The target was a bacterial zinc-binding protein.

Target sequence: MNAPQKTDKSFPLVYSCSGCSSAAQTANKVAIVLDREHVAEMSCIAGVGGDVPKLVKVAKSGRPIIGIDGCALACVKNVLRRHGVEPAVWHELSQYEVEKIYGQDYDPENVAKVTAIVKESLSVLDC

Starting nanobody, numbered sequentially along the chain: QVQLQESGGGLVQAGGSLRLSCAASGRYAHFLSYGWFRQAPGKEREFVAAILVAIGTTKYVDSVKGRFTISRDNSKNTVYLEMNSLKPEDTAVYYCGATLYAGADPDSIDYYSYWGQGTQVTVSS

All structures and binding outcomes here were computed predictions, not measurements.

## Variant 1: positions 100 and 101

With glutamate in place of Leu100 and phenylalanine in place of Tyr101, both in CDR3, the target was predicted to be bound far worse than by the starting baseline. No reliable pose emerged. Leu100 had rested against the target's Ala88, Val89 and Val124, a nonpolar patch that probably disfavored a charge. Phenylalanine also lacked the hydroxyl available to Tyr101 for hydrogen bonding with target Glu86.

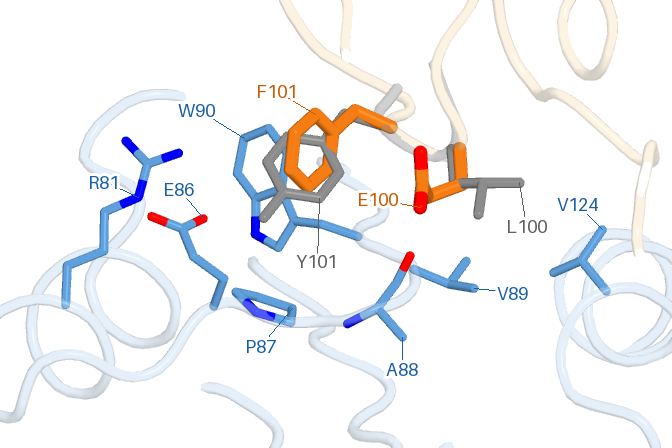
Glu100 and Phe101 laid onto the earlier pose near target Glu86, Val89 and Val124, with old side chains gray, new ones orange and target residues blue. These views use one predicted model apiece and draw its polar contacts as dashes; the text goes by what most predictions agree on, which may be fewer bonds.

## Variant 2: positions 101 and 103

The variant with asparagine in place of both Tyr101 and Gly103 showed greatly reduced predicted binding and could not be placed with confidence. Tyr101 had lain against the target's Pro87, Val89 and Trp90, while Gly103 only grazed Trp90, Glu92 and Gln95. Losing the ring or crowding the glycine's space could have been responsible.

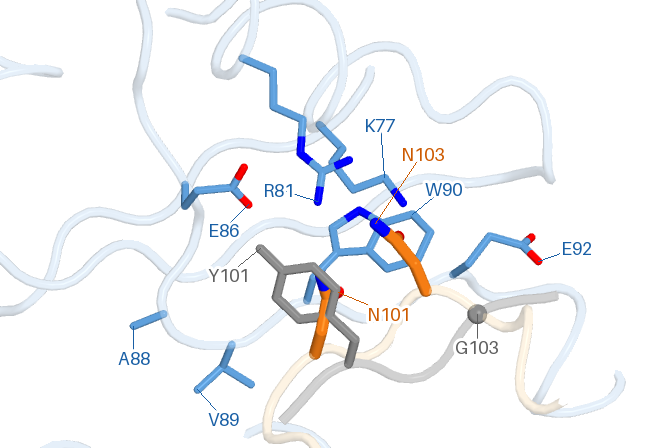
Asn101 and Asn103 laid onto the earlier pose near target Glu86, Trp90 and Glu92.

## Variant 3: positions 27, 52 and 100

When histidine was put in place of Arg27, phenylalanine in place of Leu52 and tyrosine in place of Leu100, binding was expected to be poorer. Position 27 remained marginal. In CDR2, Phe52 kept leucine's contact with target Gln95 but lost Tyr96. Tyr100 held the target's Val89 and Val124 but not Ala88, and neighboring Tyr101 lost its hydrogen bond to the backbone of target Pro87. No single edit could be blamed.

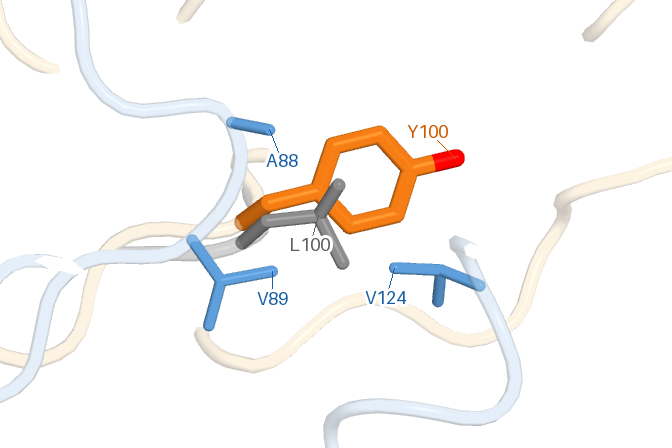
Tyrosine in place of Leu100, with target Ala88, Val89 and Val124.

## Variant 4: positions 28 and 102

Following edits that put methionine in place of Tyr28 and lysine in place of Ala102, modelled binding was far worse than the baseline's, with no dependable pose. Tyr28, in CDR1, had only brushed the target. Ala102, however, had formed backbone hydrogen bonds with Trp90 and Glu92 of a target strand and touched its nearby Tyr96. A long, charged side chain may not have fitted so close to that strand.

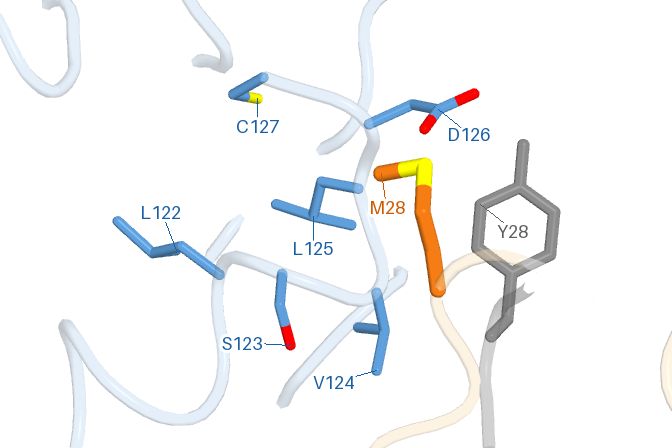
Methionine in place of Tyr28, laid onto the earlier pose near target Ser123 and Val124.

## Variant 5: positions 28, 55 and 103

The variant with phenylalanine in place of Tyr28, valine in place of Ile55 and alanine in place of Gly103 showed reduced predicted binding. Phe28 settled against target Ser123 and Ala103 against target Trp90, while the shorter Val55 kept target Tyr96 but lost Glu97. With contacts both gained and lost, the decline had no clear cause.

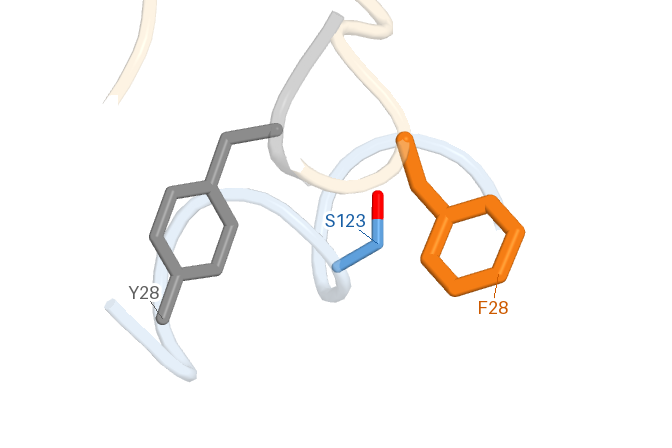
Phenylalanine in place of Tyr28 beside target Ser123, with the old binder laid onto the new pose.

## Variant 6: positions 100 and 104

With tyrosine in place of Leu100 and serine in place of Ala104, binding was predicted to be better, and this variant became the baseline. Ala104 had scarcely reached target Gln95, whereas Ser104 hydrogen-bonded to target Glu92 through its backbone and side chain. Tyr100 preserved the backbone bond to target Trp90 and the packing against Val89 and Val124, and the binder's Leu32 gained target Ser121. A hydroxyl suits a carboxylate partner, so serine plausibly helped, although it was not tested alone.

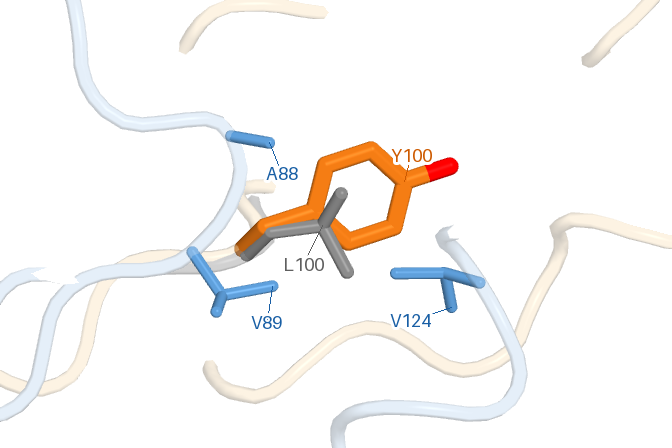
Tyrosine in place of Leu100, shown against target Ala88, Val89 and Val124.

## Variant 7: positions 102 and 103

Following the introduction of tyrosine in place of Ala102 and asparagine in place of Gly103, the target was predicted to be bound far worse than by the baseline. No credible pose was found. Both edits added bulk where the binder's backbone ran alongside target Trp90 and Glu92, which may have prevented the close approach that backbone hydrogen bonds require.

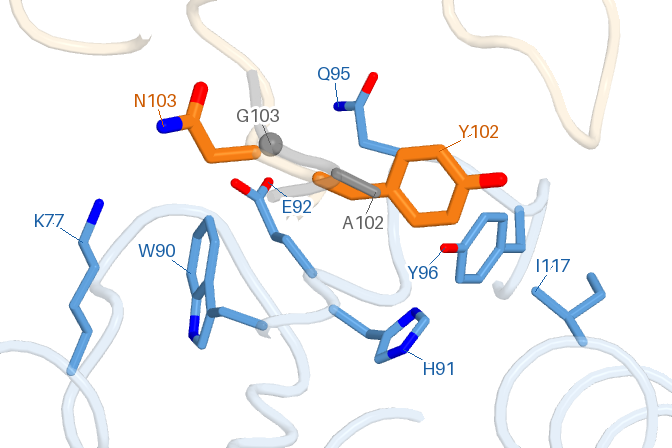
Tyr102 and Asn103 laid onto the earlier pose near target Trp90, Glu92 and Tyr96.

## Variant 8: positions 28, 30 and 54

The variant with arginine in place of Tyr28, lysine in place of His30 and leucine in place of Ala54 showed improved predicted binding and became the baseline. Tyr28 had contacted target Val124 and hydrogen-bonded to Asp126. Arg28 instead bonded to the target backbone at Ala88 and Val124, a role suited to a long side chain rich in hydrogen-bond donors.

Lys30 lay against target Ser123 and Val124, which histidine had only skimmed. Leu54 reached Glu120 and Ser121 on the same target helix, and the binder's Ile55 took over Ala54's contact with target Ile117. The binder's Gly103 gained a backbone bond to target Gln95, while Leu52 loosened. Longer side chains seemed to engage the helix better, but the credit could not be divided.

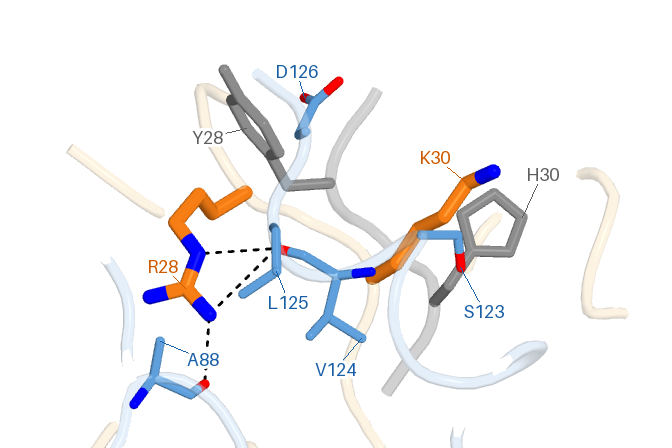
Arginine in place of Tyr28 and lysine in place of His30, with target Ala88, Ser123 and Val124.

## Variant 9: positions 30, 100 and 104

When tyrosine was put in place of Lys30, valine in place of Tyr100 and tyrosine in place of Ser104, binding was expected to be far poorer. The pose became uncertain. Lys30 and Tyr100 had both covered target Val124, and Ser104 had bonded to target Glu92. Valine may have been too short, or either new ring too bulky.

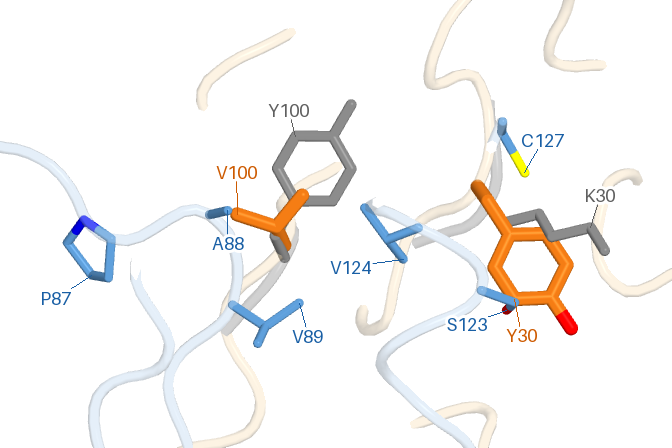
Valine in place of Tyr100 and tyrosine in place of Lys30, with target Val89, Ser123 and Val124.

## Variant 10: positions 101, 102 and 106

Following edits that put serine in place of Tyr101, valine in place of Ala102 and serine in place of Pro106, the target was predicted to be bound about as well as by the baseline, which was kept. Ser101 still touched target Trp90 but gave up packing with Lys77 and Pro87 and hydrogen bonds to Arg81 and Glu86. Val102 kept its backbone bonds and added contact with target Gln95 and Tyr96, perhaps compensating. Position 106 had no lasting target contact before or after.

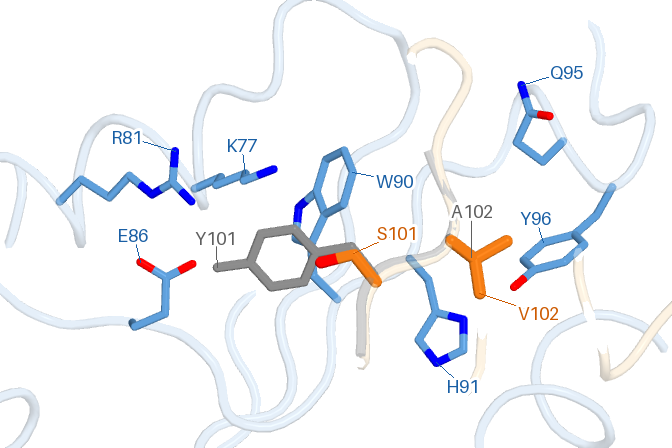
Val102 and Ser101 in place of alanine and tyrosine, with target Arg81, Glu86, Trp90 and Tyr96.

## Variant 11: positions 52 and 101

The variant with asparagine in place of Leu52 and serine in place of Tyr101 showed reduced predicted binding. Ser101 again retained only target Trp90, this time without Val102 beside it. Asn52 merely grazed target Tyr96, much as leucine had. The loss may have reflected uncompensated removal of the tyrosine, though the polar residue at 52 could also have contributed.

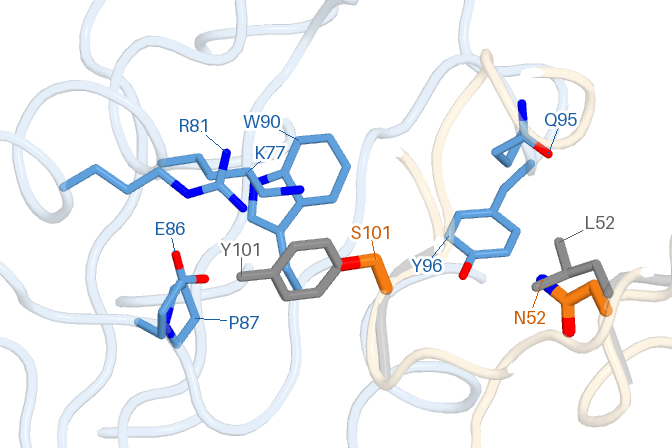
Ser101 and Asn52 in place of tyrosine and leucine, with target Arg81, Glu86, Trp90 and Tyr96.

## Variant 12: positions 28 and 55

With tyrosine back in place of Arg28 and glutamate in place of Ile55, binding was expected to be far poorer. Tyr28 leaned on target Val124 and Cys127 without arginine's hydrogen bonds to the target backbone. Glu55 kept target Tyr96 but lost Ile117, a hydrophobic partner ill-suited to a carboxylate. The binder's Lys30, Leu32 and Leu54 also shed contacts, suggesting a wider loosening.

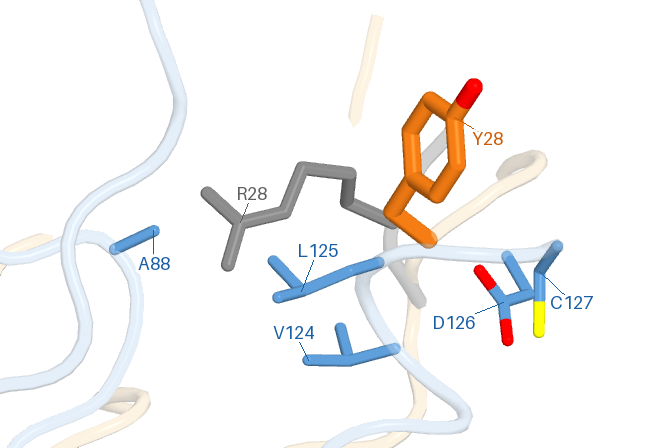
Tyrosine in place of Arg28, with target Ala88, Val124 and Cys127.

## Variant 13: positions 29 and 102

Following the introduction of serine in place of Ala29 and valine in place of Ala102, modelled binding roughly matched the baseline's, and neither edit was kept. Position 29 made no steady contact either way. Val102 again added target Gln95 and Tyr96, but the binder's Ile55 lost target Ile117 and Gly103 lost its bond to target Gln95. Valine apparently traded some contacts for others.

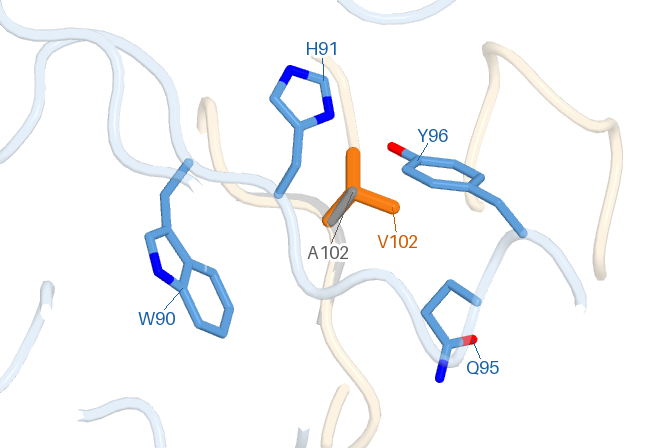
Valine in place of Ala102, with target Trp90, Gln95 and Tyr96.

## Variant 14: positions 31 and 32

The variant with lysine in place of Phe31 and phenylalanine in place of Leu32 showed greatly reduced predicted binding and no trustworthy pose. Leu32 had nestled among target Val89, Ser121 and Val124, where a rigid ring may have been too large. Phe31 had no consistent target contact but might have supported the shape of CDR1.

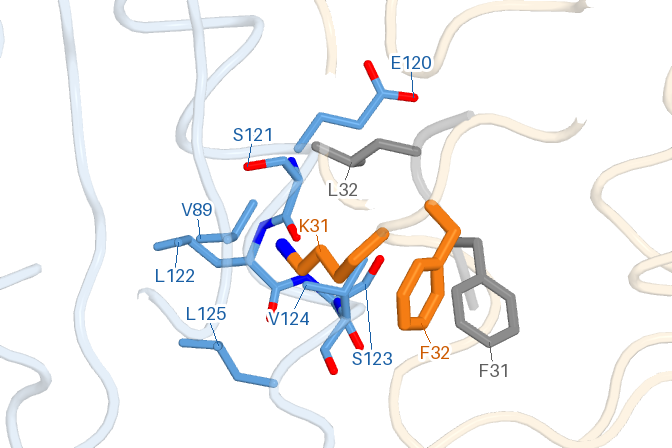
Phe32 and Lys31 laid onto the earlier pose near target Val89, Ser121 and Val124.

## Variant 15: positions 28, 31 and 102

When phenylalanine was put in place of Arg28, tryptophan in place of Phe31 and asparagine in place of Ala102, binding was expected to be far poorer. Asn102 kept the backbone bonds, and Trp31 gained packing with target Glu120 and Val124 and a hydrogen bond to Ser123. However, Phe28 could not reproduce arginine's hydrogen bonds, and the binder's Leu32 lost target Val89 and Ser121. Those losses possibly outweighed the gains.

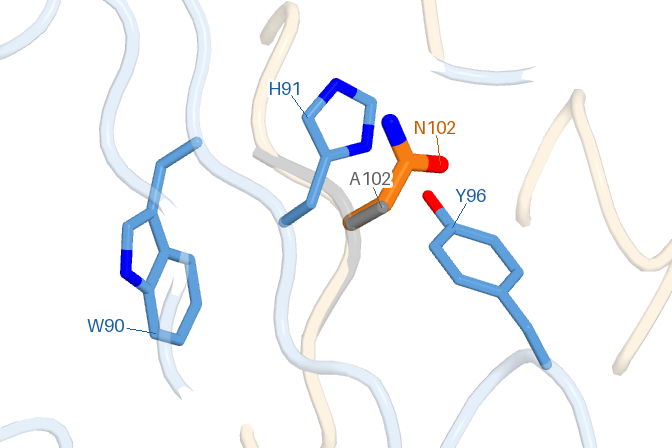
Asparagine in place of Ala102, with target Trp90, His91 and Tyr96.

## The final design

The best design was variant 8, carrying Arg28, Lys30 and Leu54 together with Tyr100 and Ser104 from variant 6. It had a confidently modelled interface and was predicted to bind far better than the starting nanobody.

Final sequence: QVQLQESGGGLVQAGGSLRLSCAASGRRAKFLSYGWFRQAPGKEREFVAAILVLIGTTKYVDSVKGRFTISRDNSKNTVYLEMNSLKPEDTAVYYCGATYYAGSDPDSIDYYSYWGQGTQVTVSS

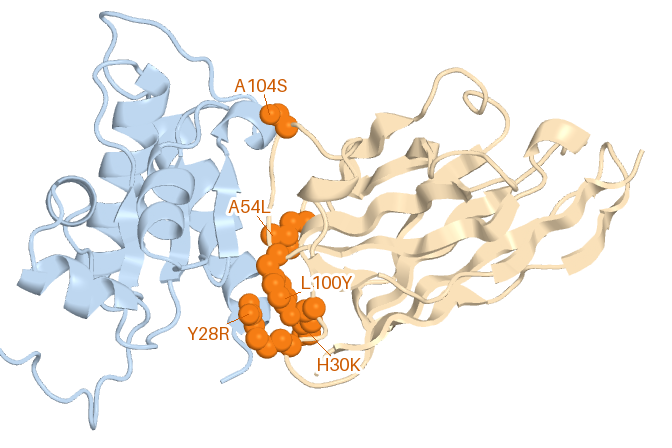
The final complex, with the target pale blue, the binder pale orange and side chains that differ from the start as orange spheres.

The predictions favored a CDR3 whose backbone, at positions 100 and 102, paired with the target strand at Trp90 and Glu92. They favored leucine or tyrosine at 100, alanine or valine at 102, glycine at 103 and serine at 104 to bond with target Glu92. Tyrosine at 101 reached target Arg81 and Glu86, although serine was tolerated alongside Val102.

Along the target helix from Ile117 to Val124, the predictions favored arginine at binder position 28 to bond with the target backbone, lysine at 30, and aliphatic side chains at 32, 54 and 55. They disfavored variants with glutamate at 55 or 100, residues larger or more polar than valine at 102, asparagine at 103, a ring at 32, or an aromatic in place of Arg28. Because edits always came in groups, each of these preferences remained an inference.